Designing an antibody Fv against an IS110 family transposase

How can an antibody grip a surface that mixes charged side chains, leucines and exposed backbone? Charges and peptide groups give up water when buried and need polar partners in return, while leucines call for nonpolar cover. The target, an IS110 family transposase from Actinomycetes (possibly one domain of it), presents this mixture at a site built mostly from helices and loops.

Target sequence: MSMLAELVEVVIGVGTHKHTHTAAVLDARTGAVQDRATVDADPDGYAQLLSLAERRSGLRAWAIEGTGGYGAGLARHLADAGELVVELDRPRRPARRSP

Starting Fv: VH: QVKLVQSGAEVKKPGASVKVSCKASGYDITYKNHAWVRQAPGQGLEWIGEIRPHDGETNYAQKFQGRATMTADTSTSTVYMELSSLRSEDTAVYYCARSISKRSPMTVWGQGTTVTVSS VL: DIQMTQSPSSLSASVGDRVTITCQASQDVGFLLNWYQQKPGKAPKLLIYYTSNLKSGVPSRFSGSGSGTDYTFTISSLQPEDIATYYCQQFYSIPVTFGGGTKVEIK

The two are predicted to dock like this:
């Protein structure tokens, strides 16, 4: 998380659903959204997301919801291409009753 | 099917230049980074530099600054590396490779081009 | 430039042996380290990227680990087709640099 996360310049955040995936291309330092797309959850859609991400030249990582669920096809497609895929960490619910 | 096919072997005299081509098929080179790596006989791998065809952005190892020039022609899906002022120590196999982004893993490699520099 | 010191330069092992290759960077490279296999007369082939990610189609007997300056590549059970030279490569900074290589042979 520490040094690798600091070196990534672009993050592609992907929310996954049964039939579609919604992606946002983010500047990793600022969090600014640089591009967005919604694609079908199929190989043509996966290729479209990869094409979207490639327009930036910087070191990138994919933060994908549900890599063992609806996002599994996308995650496999990206891993086959040699892309860095990280599982999207859901924020833990703030537990005001624990440290 | 993604592949990189390089131009044929070259024999050059010291002081000459060589230009190696690397033709891509199965993908659009425009937004991909392409690296050049060489290997002298019996030696390890040495990175020369990289180019991204879209904006022509290049990075060269300092050792090759001023001697290496990388270019790309998206209309023919080809990237090039020219090395000038050749010396005998430039004798090597020159590889092109596609990387995912700037200075990232080299996932696809060309077959290599042997350049021999001899007096 | 970041210097990559790879050890050993060569090794000889029996089929089924565990093989370990190490790579030490002259400075922290932040997990930005790859491993390539090169067979004689062939271009290098990416096996492992970002320290520990196995490239699709690469047998699971290959693995990588490490952090900071110290990285390790392992073949859990050496096979005859694994005869090759192996290279580590940092991509933390320009110029991208490779280790000196480890030639792996079968006894």
């Amino acid at each position: 998380m520490s040094m690798l996360a600091e070196l990534v310049e672009v993050v592609i955040g992907v929310g996954t659903h049964k039939h579609t995936h919604t992606a946002a291309v983010l500047d990793a330092r600022t969090g600014a959204v640089q591009d967005r797309a919604t694609v079908d959850a199929d190989p043509d859609g996966y290729a479209q997301l990869l094409s979207l991400a490639e327009r930036r030249s910087g070191l990138r990582a994919w933060a994908i919801e549900g890599t063992g669920g609806y996002g599994a096809g996308l995650a496999r497609h990206l891993a086959d291409a040699g892309e860095l895929v990280v599982e999207l960490d859901r924020p833990r619910r703030p537990a005001r009753r624990s440290p | 099917q993604v592949k990189l096919v390089q131009s044929g072997a070259e024999v050059k005299k010291p002081g000459a230049s060589v230009k190696v081509s690397c033709k891509a098929s199965g993908y659009d080179i425009t937004y991909k980074n392409h690296a050049w790596v060489r290997q002298a006989p019996g030696q390890g791998l040495e990175w020369i530099g990289e180019i991204r065809p879209h904006d022509g952005e290049t990075n060269y190892a300092q050792k090759f600054q001023g001697r290496a020039t990388m270019t790309a022609d998206t209309s023919t899906s080809t990237v090039y590396m020219e090395l000038s002022s050749l010396r005998s120590e430039d004798t090597a196999v020159y590889y092109c490779a596609r990387s995912i982004s700037k200075r990232s893993p080299m996932t696809v490699w060309g077959q290599g081009t042997t350049v021999t520099v001899s007096s | 430039d970041i210097q990559m010191t790879q050890s050993p330069s060569s090794l000889s092992a029996s089929v089924g042996d565990r093989v370990t290759i190490t790579c030490q960077a002259s400075q922290d490279v932040g997990f930005l380290l790859n491993w390539y296999q090169q067979k004689p007369g062939k271009a290098p082939k990416l096996l492992i990227y970002y320290t520990s990610n196995l490239k699709s189609g690469v047998p699971s007997r290959f693995s990588g680990s490490g952090s900071g300056t110290d990285y390790t590549f392992t073949i859990s059970s050496l096979q005859p087709e694994d005869i090759a030279t192996y290279y580590c490569q940092q991509f933390y900074s320009i110029p991208v640099t490779f280790g000196g290589g480890t030639k792996v042979e079968i006894k």

All structures and outcomes here are computed predictions, and none comes from an assay. Numbering runs sequentially along each chain rather than following an antibody convention. Each candidate is made from, and compared with, the incumbent, the best design so far.

Candidate 1. Heavy-chain Y31L leaves the Fv a much weaker predicted binder. In the incumbent, Tyr31 of CDR-H1 lies against target Glu54 and Arg55, whereas the leucine variant cannot be placed on the target with confidence. A flat ring can rest along long charged side chains, and branched leucine is probably a poor substitute for that surface. Tyrosine stays.

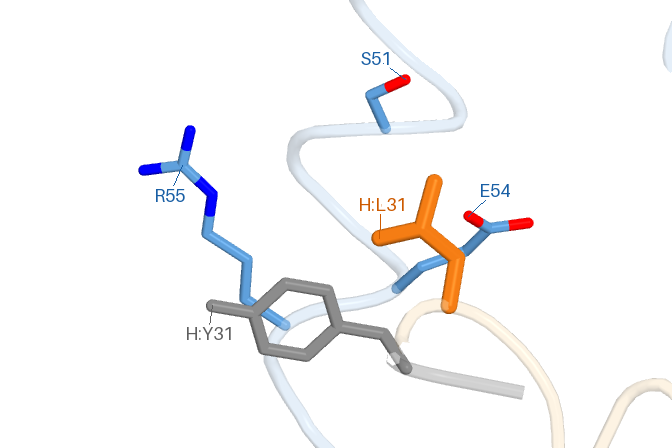
Heavy-chain Y31L laid onto the earlier design's pose, with the old side chain in gray, the new one in orange, and target Ser51, Glu54 and Arg55 in blue. Here and below, any dashes link polar atoms that lie close in one sampled model; the text counts only contacts that most of the models share.

Candidate 2. Once light-chain Y49K is introduced, predicted binding becomes far weaker. Tyr49, a framework residue, covers target Gly82 and hydrogen-bonds to the backbone of target Glu83. With lysine, no reliable binding mode emerges. Glycine leaves its backbone open to the face of a ring, and a flexible, charged chain presumably cannot provide the same cover. The incumbent stands.

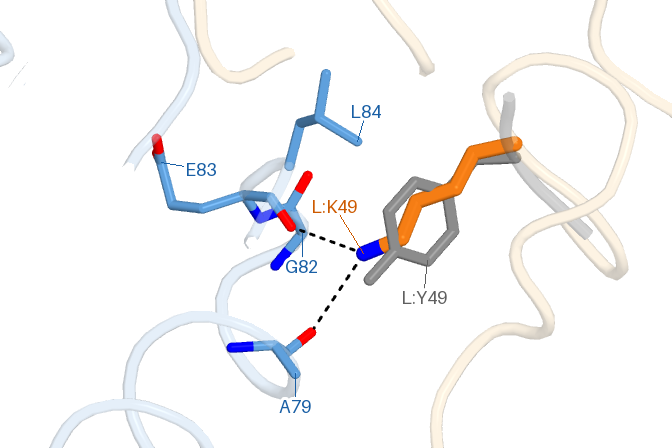
Light-chain Y49K beside target Ala79, Gly82, Glu83 and Leu84.

Candidate 3. Consider light-chain Y49W. Relative to the incumbent, predicted affinity is sharply lowered. The modelled complex is too uncertain to show what replaces the tyrosine's contacts with target Gly82 and Glu83. Aromatic character alone appears insufficient, perhaps because the larger indole does not fit the available space. The mutation is discarded.

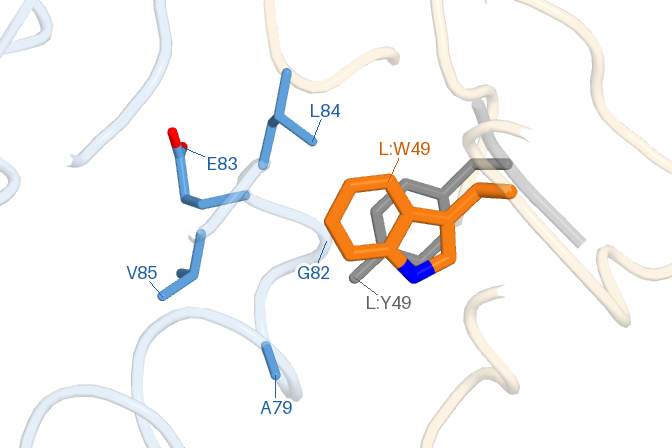
Light-chain Y49W with target Ala79, Gly82, Glu83, Leu84 and Val85.

Candidate 4. Heavy-chain I100T makes the Fv a stronger predicted binder. Ile100 of CDR-H3 touches target Gly82 and Glu83, while its backbone hydrogen-bonds to target Arg60. Threonine keeps that bond and the Gly82 contact but releases Glu83, and a backbone hydrogen bond between heavy-chain Lys102 and target Ser57 also disappears. Lost contacts hardly explain a gain, but a smaller, polar side chain may be easier to accommodate among charges and backbone carbonyls. I100T is carried forward.

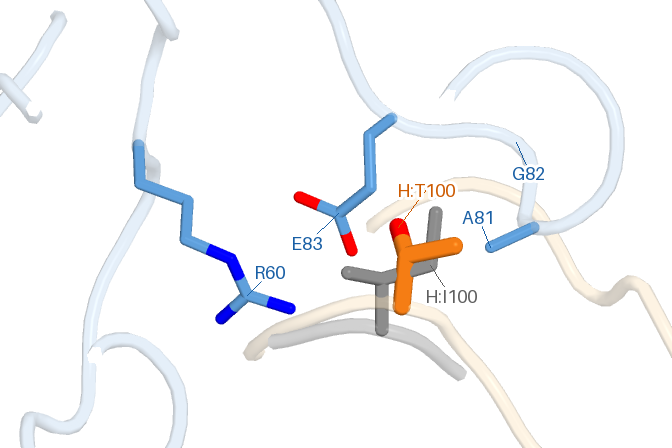
Heavy-chain I100T among target Arg60, Ala81, Gly82 and Glu83.

Candidate 5. With heavy-chain S104K in place, the Fv becomes a far weaker binder in the model. Ser104 of CDR-H3 has no lasting contact with the target. Lysine reaches target Arg60, lying against it and bonding to its backbone, but this brings positive charges together. Heavy-chain Thr100 exchanges its backbone bond to Arg60 for other contacts with target Glu54, Arg60 and Glu83, while heavy-chain Arg52 lets go of target Arg55 and Ser57. Repulsion and rearrangement probably outweigh the new contacts, and serine is retained.

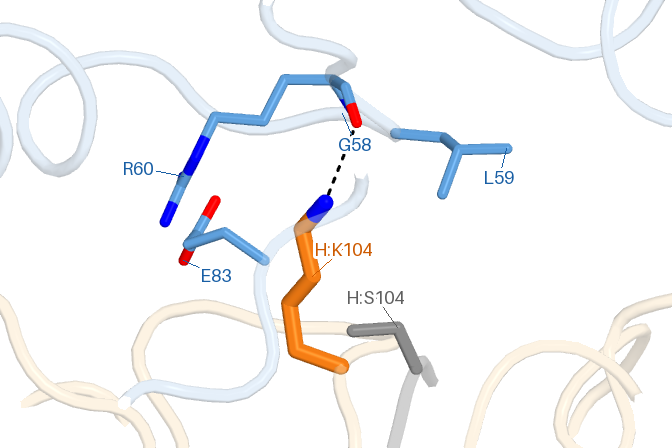
Heavy-chain S104K near target Gly58, Leu59, Arg60 and Glu83.

Candidate 6. Consider light-chain Y49F. Predicted affinity is neither appreciably raised nor lowered. Lacking the hydroxyl, phenylalanine forfeits the hydrogen bond to the backbone of target Glu83, but it still covers Gly82 and also meets Ala79. Read alongside the lysine and tryptophan results, this suggests that a six-membered aromatic ring matters more here than the hydrogen bond. The incumbent keeps its tyrosine.

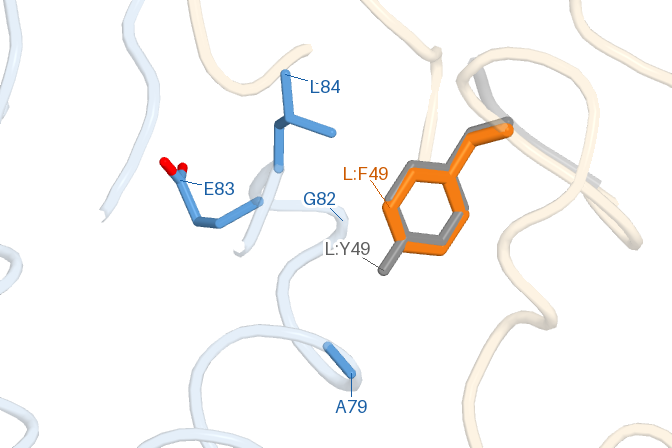
Light-chain Y49F beside target Ala79, Gly82, Glu83 and Leu84.

Candidate 7. Heavy-chain Y31H leaves the Fv a weaker predicted binder. Histidine rests against target Glu54 and Arg55 just as tyrosine does, so the contacts alone do not account for the difference. A smaller ring may preserve the arrangement, which leucine does not reliably do, while offering less surface than tyrosine. The mutation is not kept.

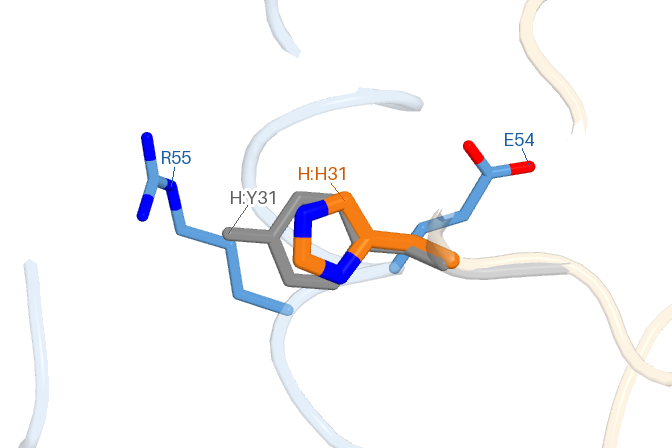
Heavy-chain Y31H with target Glu54 and Arg55.

Candidate 8. Once heavy-chain N33H is introduced, the Fv is predicted to bind more tightly. Asn33 of CDR-H1 does not consistently reach the target, whereas histidine settles against target Ser57. The imidazole plausibly fills a gap while remaining polar enough to suit a serine in an exposed loop. N33H joins I100T in the incumbent.

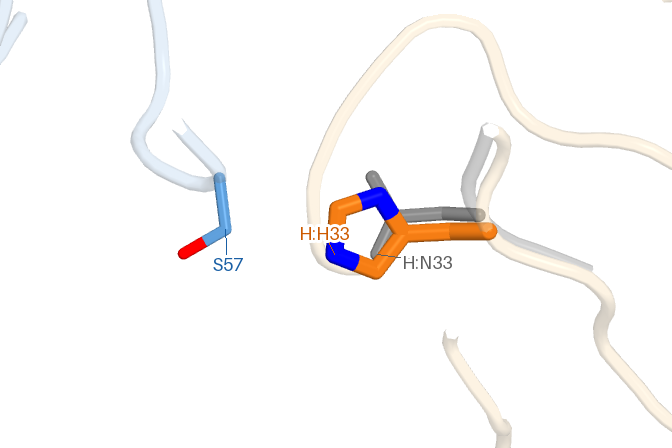
Heavy-chain N33H next to target Ser57.

Candidate 9. Take light-chain F31I. Relative to the incumbent, computed affinity is raised. Phe31 of CDR-L1 presses on target Leu4, but isoleucine only grazes Leu4, Leu7 and Leu84. Light-chain Asp28, Leu32 and Tyr49 lose their packing against target Met3, Leu4 and Glu83, respectively, while heavy-chain Arg103 gains contact with target Leu59. Removing the bulky ring may let the Fv settle toward Leu59, which would make the benefit indirect. F31I is adopted.

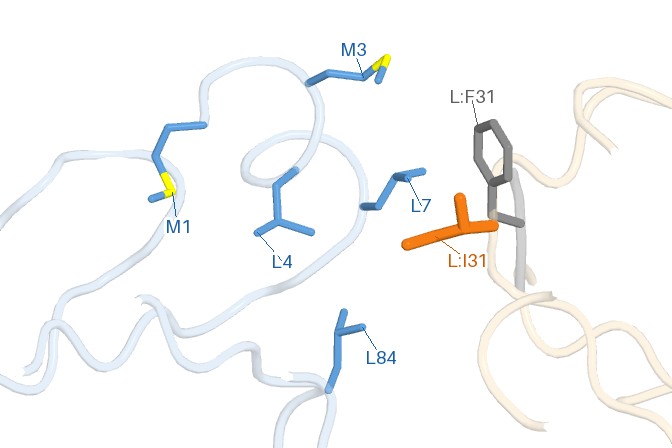
Light-chain F31I with target Met1, Met3, Leu4, Leu7 and Leu84.

Candidate 10. Heavy-chain R52Y yields an about equally good predicted binder. Arg52 of CDR-H2 hydrogen-bonds to the backbone of target Glu54 and Arg55 and leans on Ser57, and tyrosine reproduces these interactions. Elsewhere, heavy-chain Ser101 meets target Arg60 as heavy-chain Arg103 leaves target Leu59. Position 52 seems to need reach and a hydrogen-bond donor more than a charge. With no clear gain, arginine remains.

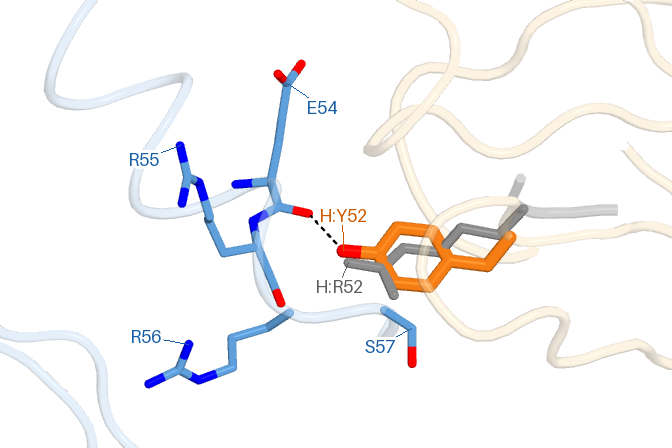
Heavy-chain R52Y alongside target Glu54, Arg55, Arg56 and Ser57.

Candidate 11. After heavy-chain K32Y is introduced, modelled binding becomes weaker. Lys32 of CDR-H1 lies against target Glu54 and forms a salt bridge with it. Tyrosine turns instead to target Leu50 and Ala81. Its neighbour, heavy-chain Tyr31, moves from target Glu54 and Arg55 to Ala47, Leu50 and Ser51, and heavy-chain Thr100 loses target Gly82. The new packing apparently does not repay the lost charge pair and the displaced contacts, so lysine stays.

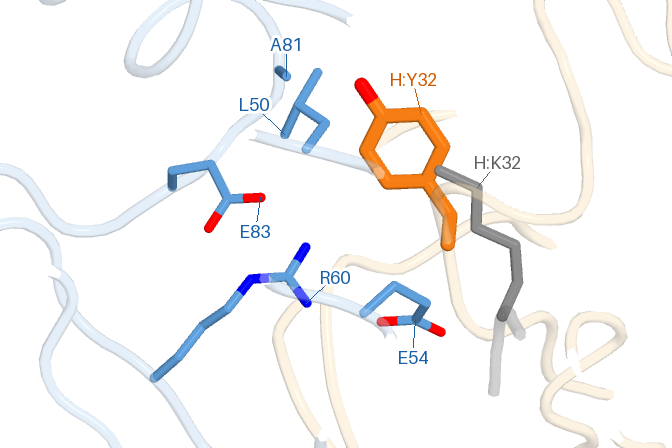
Heavy-chain K32Y among target Leu50, Glu54, Arg60, Ala81 and Glu83.

Candidate 12. Consider heavy-chain T100Y. Predicted affinity falls far below that of the incumbent. The backbone bond to target Arg60 survives, but the side chain trades target Gly82 for Leu50 and Ala81. Heavy-chain Ser101 and Arg103 and light-chain Phe91 all part from target Leu59, while light-chain Asp28 and Tyr92 pick up target Met3. The large ring probably levers the Fv away from Leu59, exposing nonpolar surface. Threonine is retained.

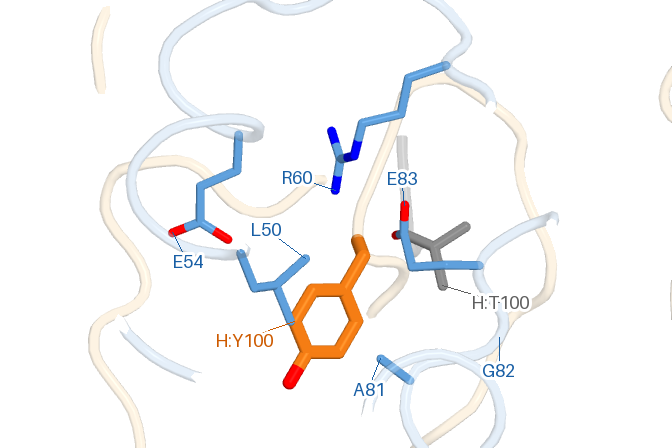
Heavy-chain T100Y with target Leu50, Glu54, Arg60, Ala81, Gly82 and Glu83.

Candidate 13. Heavy-chain T100E leaves predicted binding about as strong as before. Glutamate keeps the backbone bond to target Arg60, gives up Gly82 and approaches the like charges of target Glu54 and Glu83. Heavy-chain Ser101 loses target Leu59, but heavy-chain Arg103 gains a salt bridge with target Glu9, which may offset these costs. Position 100 thus appears to accept polar side chains more readily than hydrophobic or aromatic bulk. The incumbent is unchanged.

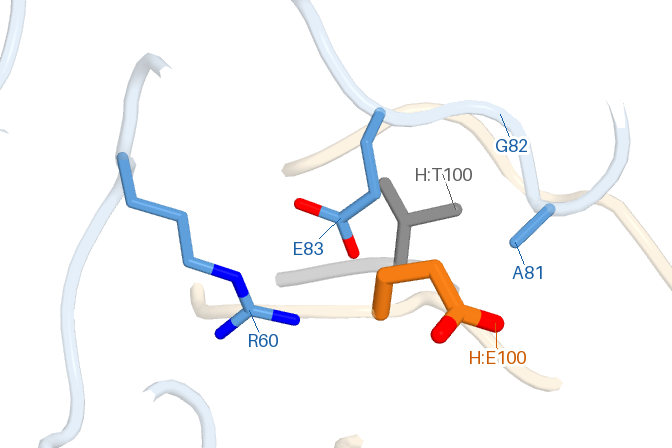
Heavy-chain T100E near target Arg60, Ala81, Gly82 and Glu83.

Candidate 14. Once heavy-chain S101R is introduced, the Fv is expected to bind far more weakly. Ser101 of CDR-H3 sits against target Leu59, and the arginine variant has no dependable modelled position from which to read new contacts. Crowding is a plausible cause, as is repulsion from nearby target Arg60. Serine stays.

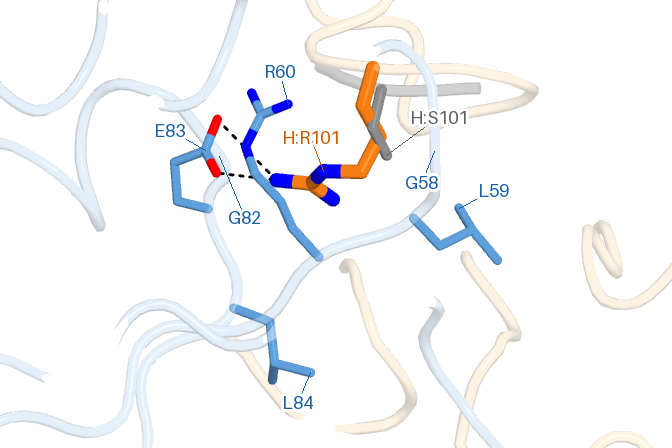
Heavy-chain S101R amid target Gly58, Leu59, Arg60, Gly82, Glu83 and Leu84.

Candidate 15. Take heavy-chain P105N. Relative to the incumbent, predicted affinity is raised. Pro105 of CDR-H3 only brushes target Gly82, whereas asparagine hydrogen-bonds to its backbone. Heavy-chain Thr100 also gains contact with target Glu83, although heavy-chain Ser101 slips off target Leu59. Proline has no hydrogen-bond donor, so the gain plausibly comes from giving exposed target backbone a polar partner, perhaps helped by a less constrained loop. P105N is carried forward.

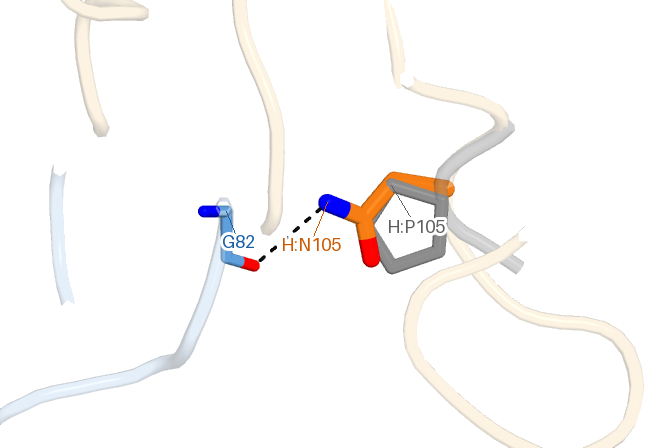
Heavy-chain P105N next to target Gly82.

Candidate 16. With light-chain S56K in place, predicted binding becomes neither clearly tighter nor weaker. Ser56 of CDR-L2 touches target Asp80 and hydrogen-bonds to it. Lysine keeps the contact and forms a salt bridge, and heavy-chain Ser101 meets target Arg60. However, heavy-chain Lys102 and light-chain Tyr49 lose their bonds to the backbone of target Ser57 and Glu83, respectively. Gains and losses seem to cancel, and serine is kept.

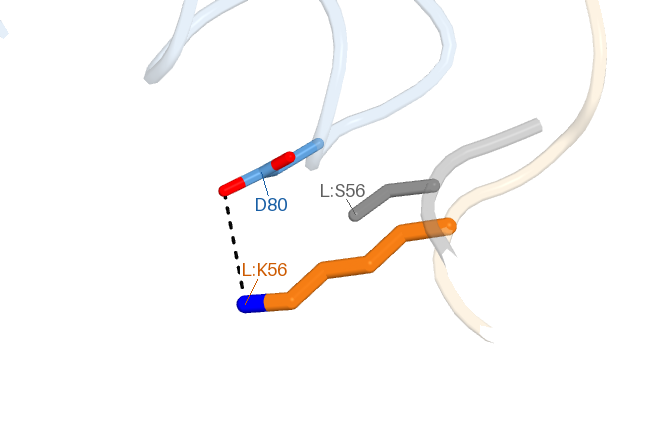
Light-chain S56K beside target Asp80.

The best design combines heavy-chain N33H/I100T/P105N with light-chain F31I. It is predicted to bind far better than the starting Fv, and its interface is modelled with confidence.

Final Fv: VH: QVKLVQSGAEVKKPGASVKVSCKASGYDITYKHHAWVRQAPGQGLEWIGEIRPHDGETNYAQKFQGRATMTADTSTSTVYMELSSLRSEDTAVYYCARSTSKRSNMTVWGQGTTVTVSS VL: DIQMTQSPSSLSASVGDRVTITCQASQDVGILLNWYQQKPGKAPKLLIYYTSNLKSGVPSRFSGSGSGTDYTFTISSLQPEDIATYYCQQFYSIPVTFGGGTKVEIK

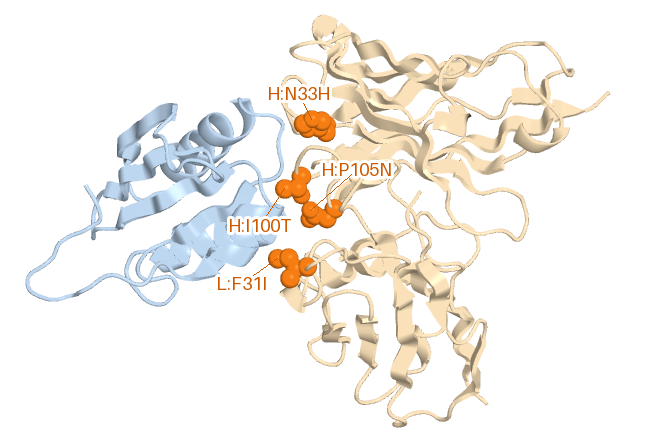
The whole final complex, with the target in pale blue, the Fv in pale orange and the side chains that differ from the start as orange spheres.

What, then, does this target want? Around target Glu54, Arg55 and Ser57, the predictions favor a broad ring at heavy-chain 31, a salt-bridging lysine at 32, histidine at 33 and a long hydrogen-bond donor, arginine or tyrosine, at 52. In CDR-H3 they favor compact polar residues. Heavy-chain Thr100 and Asn105 both bond to the backbone of target Gly82 in the final model, and serine suits positions 101 and 104. The loop's own backbone also contributes, with Thr100 bonded to target Arg60 and Lys102 once again bonded to target Ser57.

On the light chain, the predictions favor tyrosine or phenylalanine at 49 over target Gly82, isoleucine rather than phenylalanine at 31, and either serine or lysine at 56 beside target Asp80. Light-chain Leu32, Tyr50, Phe91 and Tyr92, together with heavy-chain Arg103, cover the target's Leu7, Leu59 and Leu84, although none of these Fv positions is tested by mutation.

The predictions argue against long cationic side chains at heavy-chain 101 and 104 near target Arg60, a bulky ring at heavy-chain 100, and lysine or tryptophan at light-chain 49. They also disfavor giving up the heavy-chain tyrosine or lysine that holds target Glu54, even in exchange for new contacts elsewhere.